Editing a nanobody against a DUF1904 protein

The nanobody covered a largely helical surface of a DUF1904 domain-containing protein from Eubacteriales, where charged side chains lay among nonpolar ones. All structures and effects on binding described here were computed, not measured.

Target (possibly one domain of the protein): MPHIIFRGIDVADVKEIEKPMVQEISSIVNCPVDHFTVEWTPTLFISGGVENTGGYPFVTINWFKRSRDQQDDVAKVVTKIVLDLGYSDVCVYFNELDPTAYYENGVHY

Starting nanobody: QVQLQESGGGLVQAGGSLRLSCAVSGITSSIDADYWYRQAPGKQRELVAIIFSSGRTFYADSAKGRFTISRDNTKNTVYLQMDNLKPEDTAVYYCNAFAGSTNYWGQGTQVTVSS

Numbering runs sequentially along each chain, without an antibody scheme. Each candidate was made from the baseline, the best design so far, and edited residues always belong to the nanobody.

Candidate 1. R56→K changed a CDR2 arginine that lay against target I28, D69 and Q70 and formed a salt bridge with D73. The candidate was predicted to bind far more weakly, with no reliable placement on the target. Lysine kept the charge, so arginine's reach or its broad hydrogen-bonding tip probably mattered.

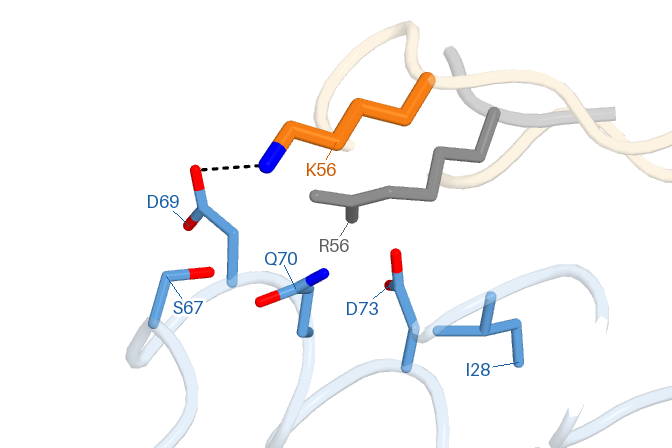
R56→K near target I28, D69, Q70 and D73, with the old side chain gray, the new one orange and target residues blue. Throughout, dashed lines are the polar contacts of just the one model drawn; only those that persist from model to model count as bonds in the text.

Candidate 2. S54→E replaced a CDR2 serine hydrogen-bonded to target D73. The edit was expected to help, and it entered the baseline. E54 formed a salt bridge with target K76, which apparently outweighed sitting near the like charge of D73. The nanobody also shifted: its framework Y37 gained a hydrogen bond to target E24, while its D32 and S53 let go of K76.

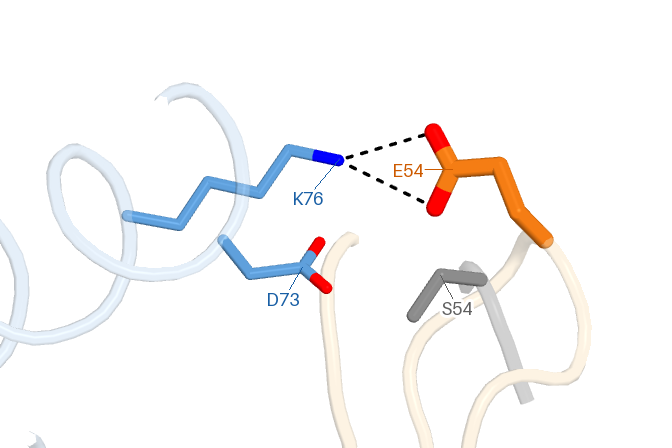
S54→E with target D73 and K76.

Candidate 3. F52→T altered a CDR2 ring that rested on target I28, D73, K76 and V77. This candidate was predicted to bind worse. Threonine only grazed D73 and was probably too small to cover the same surface, a loss that new contacts elsewhere did not offset.

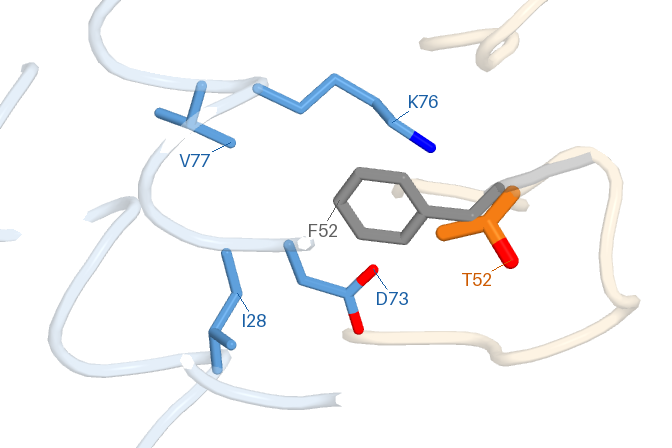
F52→T with target I28, D73, K76 and V77.

Candidate 4. F58→Y + N103→S paired edits in CDR2 and CDR3. F58 had leaned on target S27 and I28, while N103 had hydrogen-bonded to target K80 and touched D84. Predicted to bind more tightly, this became the baseline. Y58 kept the ring's contacts and added a hydrogen bond to target D73, and S103 made one to D84, although the nanobody's F52 lost touch with target I28 and V77. Either new bond could explain the gain.

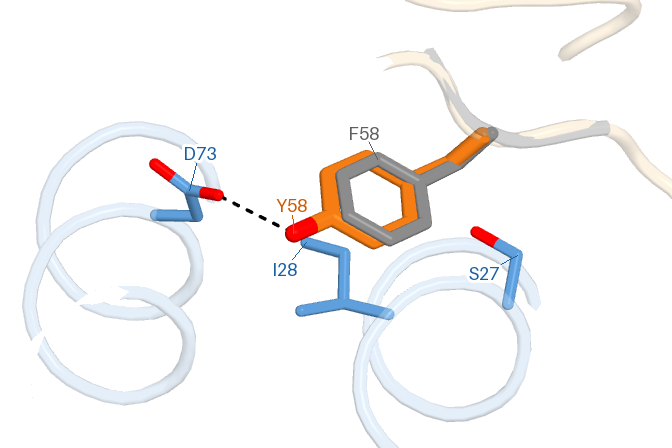
F58→Y with target S27, I28 and D73.

Candidate 5. S103→G removed the side chain from the serine bonded to target D84. The edit was expected to hurt. Glycine hardly reached D84, and the nanobody's Q44 lost contact with target P20. The serine hydroxyl seemed useful, though glycine may also have loosened the loop.

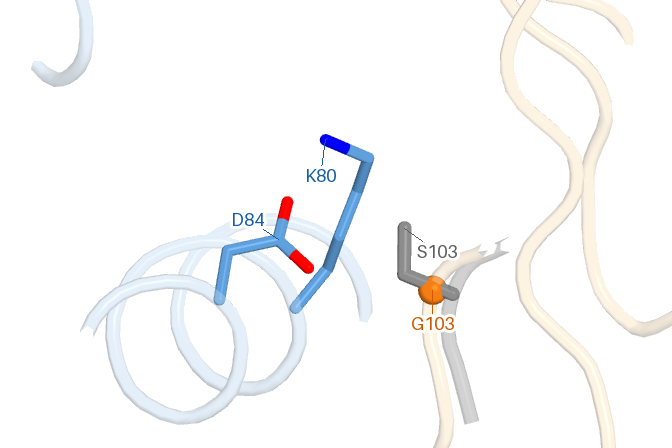
S103→G with target K80 and D84.

Candidate 6. F52→Y + Y58→P + Y59→L changed three CDR2 rings. F52 had touched target D73 and K76, Y58 had engaged S27, I28 and D73, and Y59 had brushed S27. The combination was predicted to bind much worse and gave no trustworthy complex. Proline, which removes the aromatic ring and constrains the backbone, was a plausible cause, but the edits were not separated.

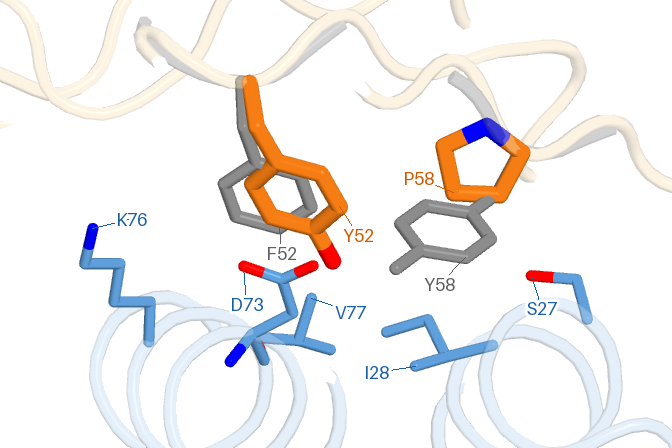
F52→Y and Y58→P laid onto the baseline's pose, with target S27, I28, D73, K76 and V77.

Candidate 7. Y35→H + Y58→F + S103→I replaced a CDR1 ring lying on target K80 and the residues hydrogen-bonded to target D73 and D84. Together they were expected to hurt badly, and the nanobody could not be placed with confidence. Losing the hydroxyls that served both aspartates may have contributed, as may the smaller, more polar ring at 35.

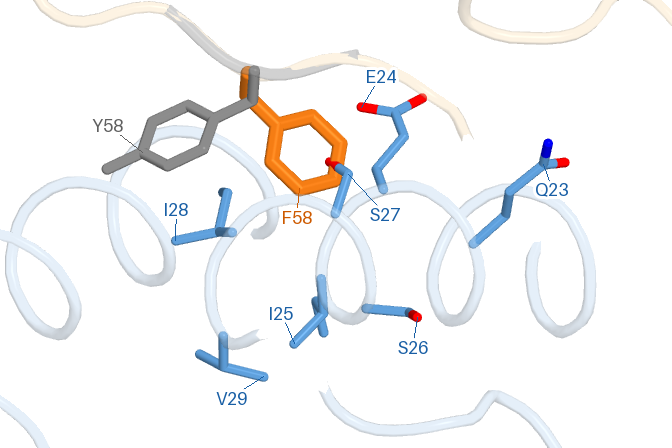
Y58→F laid onto the baseline's pose, beside target residues Q23 to V29.

Candidate 8. Y35→F + F98→W + S101→L edited CDR1 and CDR3. Y35 had rested on target K80, F98 on K80 and L83, and S101 had only skimmed L83. The candidate was predicted to bind better and took over as the baseline. F35 now also reached target V77, W98 added T79, and L101 settled against L83. Elsewhere, the nanobody's I50 met target I28, and its Y59 backbone bonded to target S27. Fuller nonpolar coverage of the helix around K80 was the likely benefit, though no single edit could be credited.

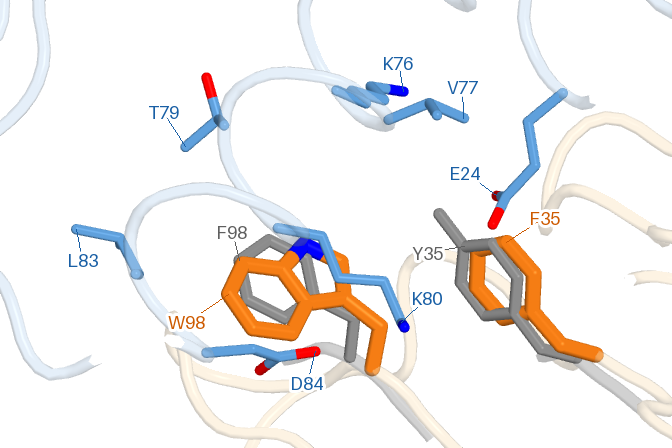
F98→W and Y35→F with target residues including V77, T79, K80 and L83.

Candidate 9. F52→M + N96→G + S103→D replaced the ring on target D73 and K76, a CDR3 asparagine just touching K80, and the serine bonded to D84. It was predicted to bind far more weakly, and no dependable pose emerged. An aspartate facing target D84 could have been repelled, but the lost ring or a more flexible CDR3 could also have been responsible.

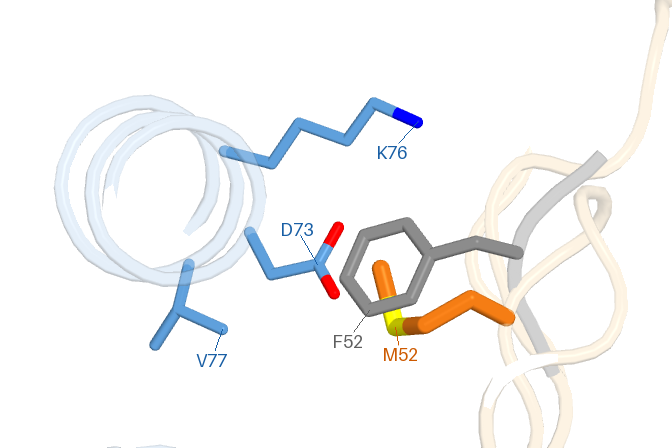
F52→M with target D73, K76 and V77.

Candidate 10. R56→V changed the arginine, which by now formed salt bridges with both target D69 and D73. This edit was expected to hurt severely, leaving the binding position uncertain. Valine is short and uncharged and could supply neither bridge. Together with the lysine result, this suggested a need for arginine's shape as well as its charge.

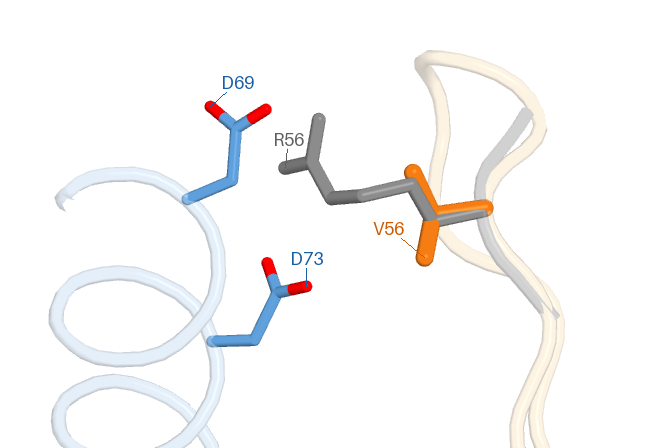
R56→V laid onto the baseline's pose, with target D69 and D73.

Candidate 11. F52→Y, alone this time, added a hydroxyl to the ring on target D73 and K76. The candidate was predicted to bind more weakly. Y52 kept both contacts and even hydrogen-bonded to the D73 backbone, so the contacts did not explain the loss. Burying the hydroxyl may have cost more than the bond returned.

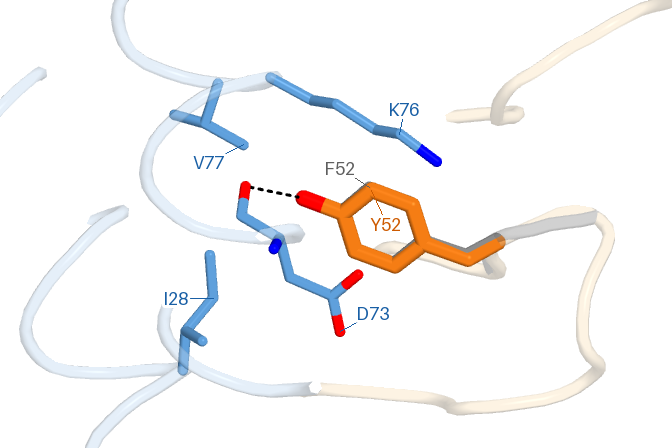
F52→Y with target I28, D73, K76 and V77.

Candidate 12. Y58→R + Y59→Q + L101→I replaced the tyrosine spanning target S27, I28 and D73, its neighbor whose backbone bonded to S27, and the leucine on target L83. The trio was predicted to bind far worse. R58 formed a salt bridge with D73 and still touched I28 but left S27, Q59 lost the backbone bond, and I101 stayed on L83. The nanobody's I50 also came off target I28. The new bridge apparently could not make up for a looser fit around S27 and I28.

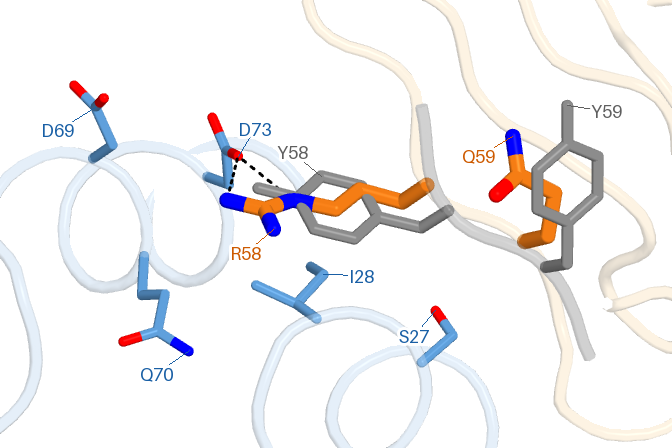
Y58→R and Y59→Q with target S27, I28, D69, Q70 and D73.

Candidate 13. F52→H + Y58→S + Y59→L again edited the CDR2 residues facing target S27, I28, D73 and K76. A large loss of binding was predicted, with no credible pose. Serine kept a hydroxyl at 58 but probably could neither reach D73 nor cover I28, and the other edits may have added to the loss.

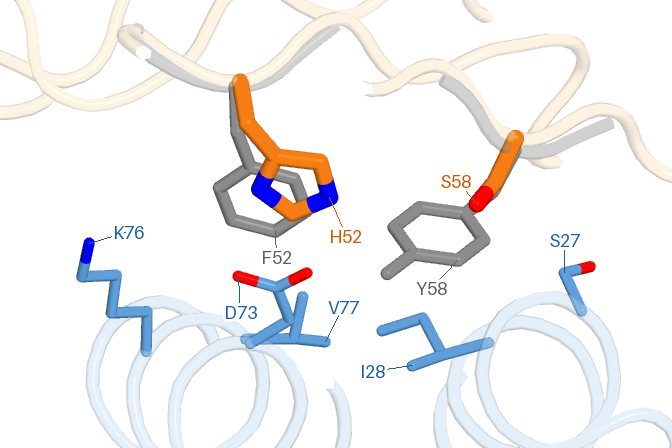
F52→H and Y58→S laid onto the baseline's pose, with target S27, I28, D73, K76 and V77.

Candidate 14. Y59→F took the hydroxyl from the residue whose backbone bonded to target S27. It was predicted to bind about as well as the baseline, which stayed in place. F59 kept that bond, though the nanobody's W98 lost contact with target T79. The hydroxyl seemed dispensable, as befits a contact made through the backbone.

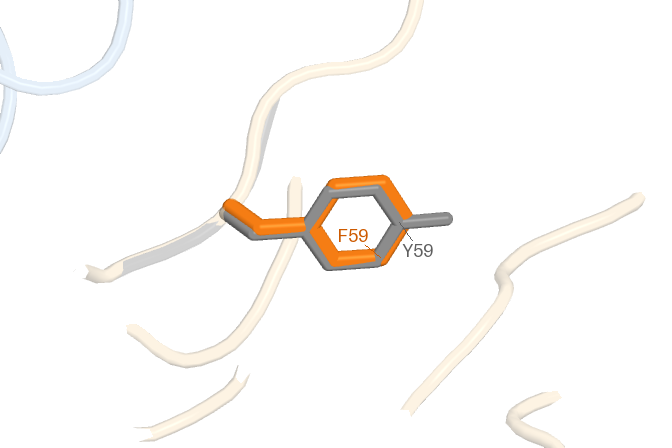
Y59→F, with no target residue close enough to be drawn.

Candidate 15. F35→L + Y58→Q exchanged the ring on target V77 and K80 and the ring on S27, I28 and D73. The pair was expected to hurt greatly, and the modelled complex was unreliable. Both edits removed flat aromatic surface, and either could have caused the loss.

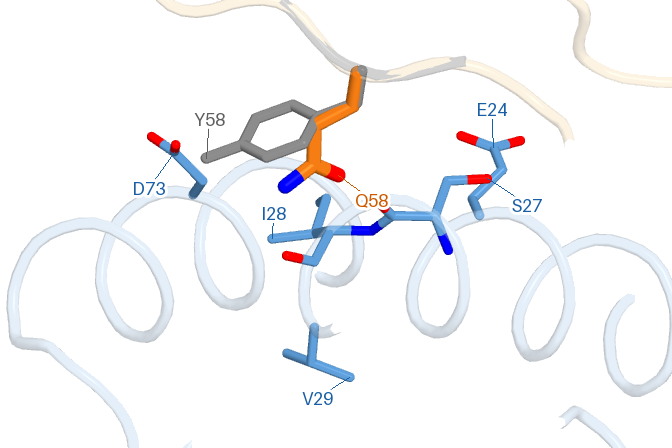
Y58→Q laid onto the baseline's pose, with target E24, S27, I28, V29 and D73.

Candidate 16. I50→V + Y58→F + W98→D altered the CDR2 isoleucine on target I28, the tyrosine bonded to D73, and the tryptophan across T79, K80 and L83. The candidate was predicted to bind much more weakly and had no convincing placement. A small charged residue beside target L83 seemed a poor substitute for tryptophan, although its effect was not isolated.

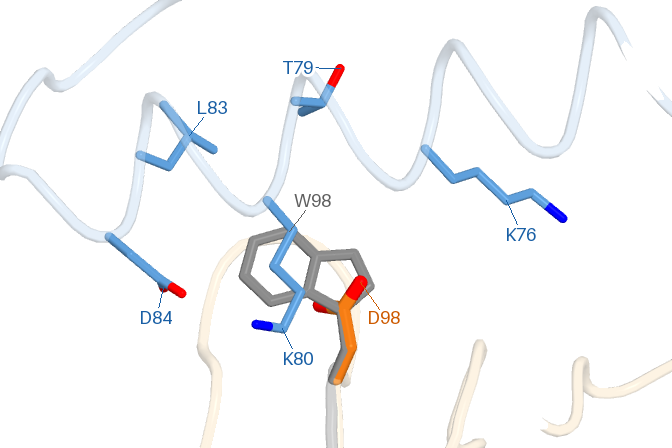
W98→D laid onto the baseline's pose, with target K76, T79, K80, L83 and D84.

Candidate 17. F35→L, by itself, replaced the ring on target V77 and K80. It was expected to hurt substantially. Leucine left both residues and touched target E24 instead, while the nanobody's Y37 lost its packing on E24 and its I50 lost I28. Nonpolar character alone was apparently not enough here, and this edit could account for much of the loss in candidate 15.

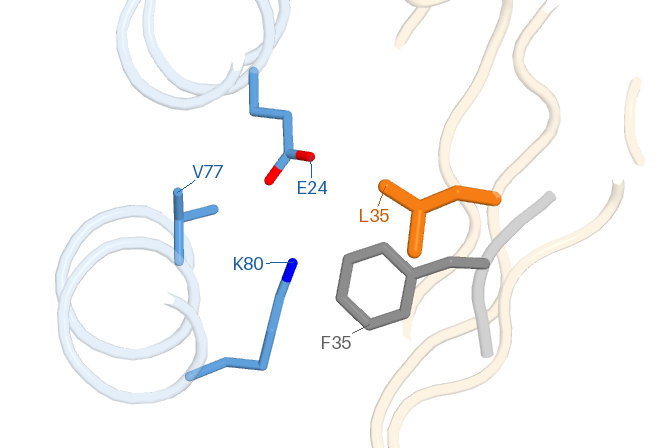
F35→L with target E24, V77 and K80.

The best design was candidate 8, carrying Y35→F + S54→E + F58→Y + F98→W + S101→L + N103→S. It was predicted to bind far better than the starting nanobody, with a confidently modelled interface.

Final nanobody: QVQLQESGGGLVQAGGSLRLSCAVSGITSSIDADFWYRQAPGKQRELVAIIFSEGRTYYADSAKGRFTISRDNTKNTVYLQMDNLKPEDTAVYYCNAWAGLTSYWGQGTQVTVSS

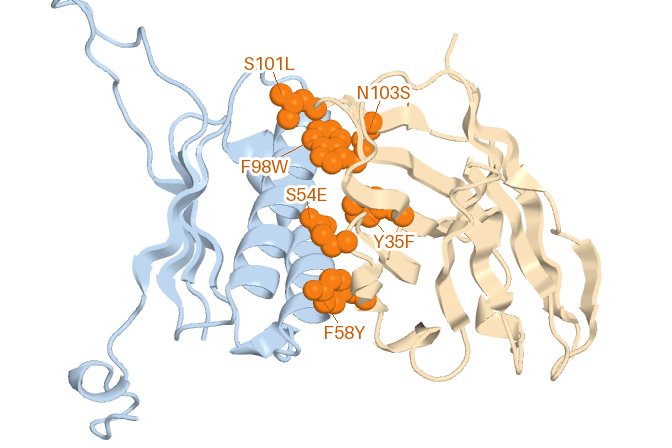
The final complex, with the target pale blue, the nanobody pale orange and the side chains that differ from the start as orange spheres.

Around target D69, D73 and K76, the predictions favored arginine at nanobody position 56, glutamate at 54 and phenylalanine at 52. They favored tyrosine at 58, covering target S27 and I28 while bonding to D73, although that position was only edited alongside others. Along target V77 to L83, they favored phenylalanine at 35 and, as part of the same set of edits, tryptophan at 98 and leucine at 101. A small hydrogen-bond donor at 103 suited target D84. Framework Y37, bonded to target E24 and K80, was never varied.

The predictions argued against lysine or valine at 56, threonine or tyrosine at 52, leucine at 35 and glycine at 103, and against every combination that removed Y58. On this surface they favored well-fitted rings with polar partners for the nearby charges, and an added hydrogen bond or salt bridge did not guarantee a predicted gain.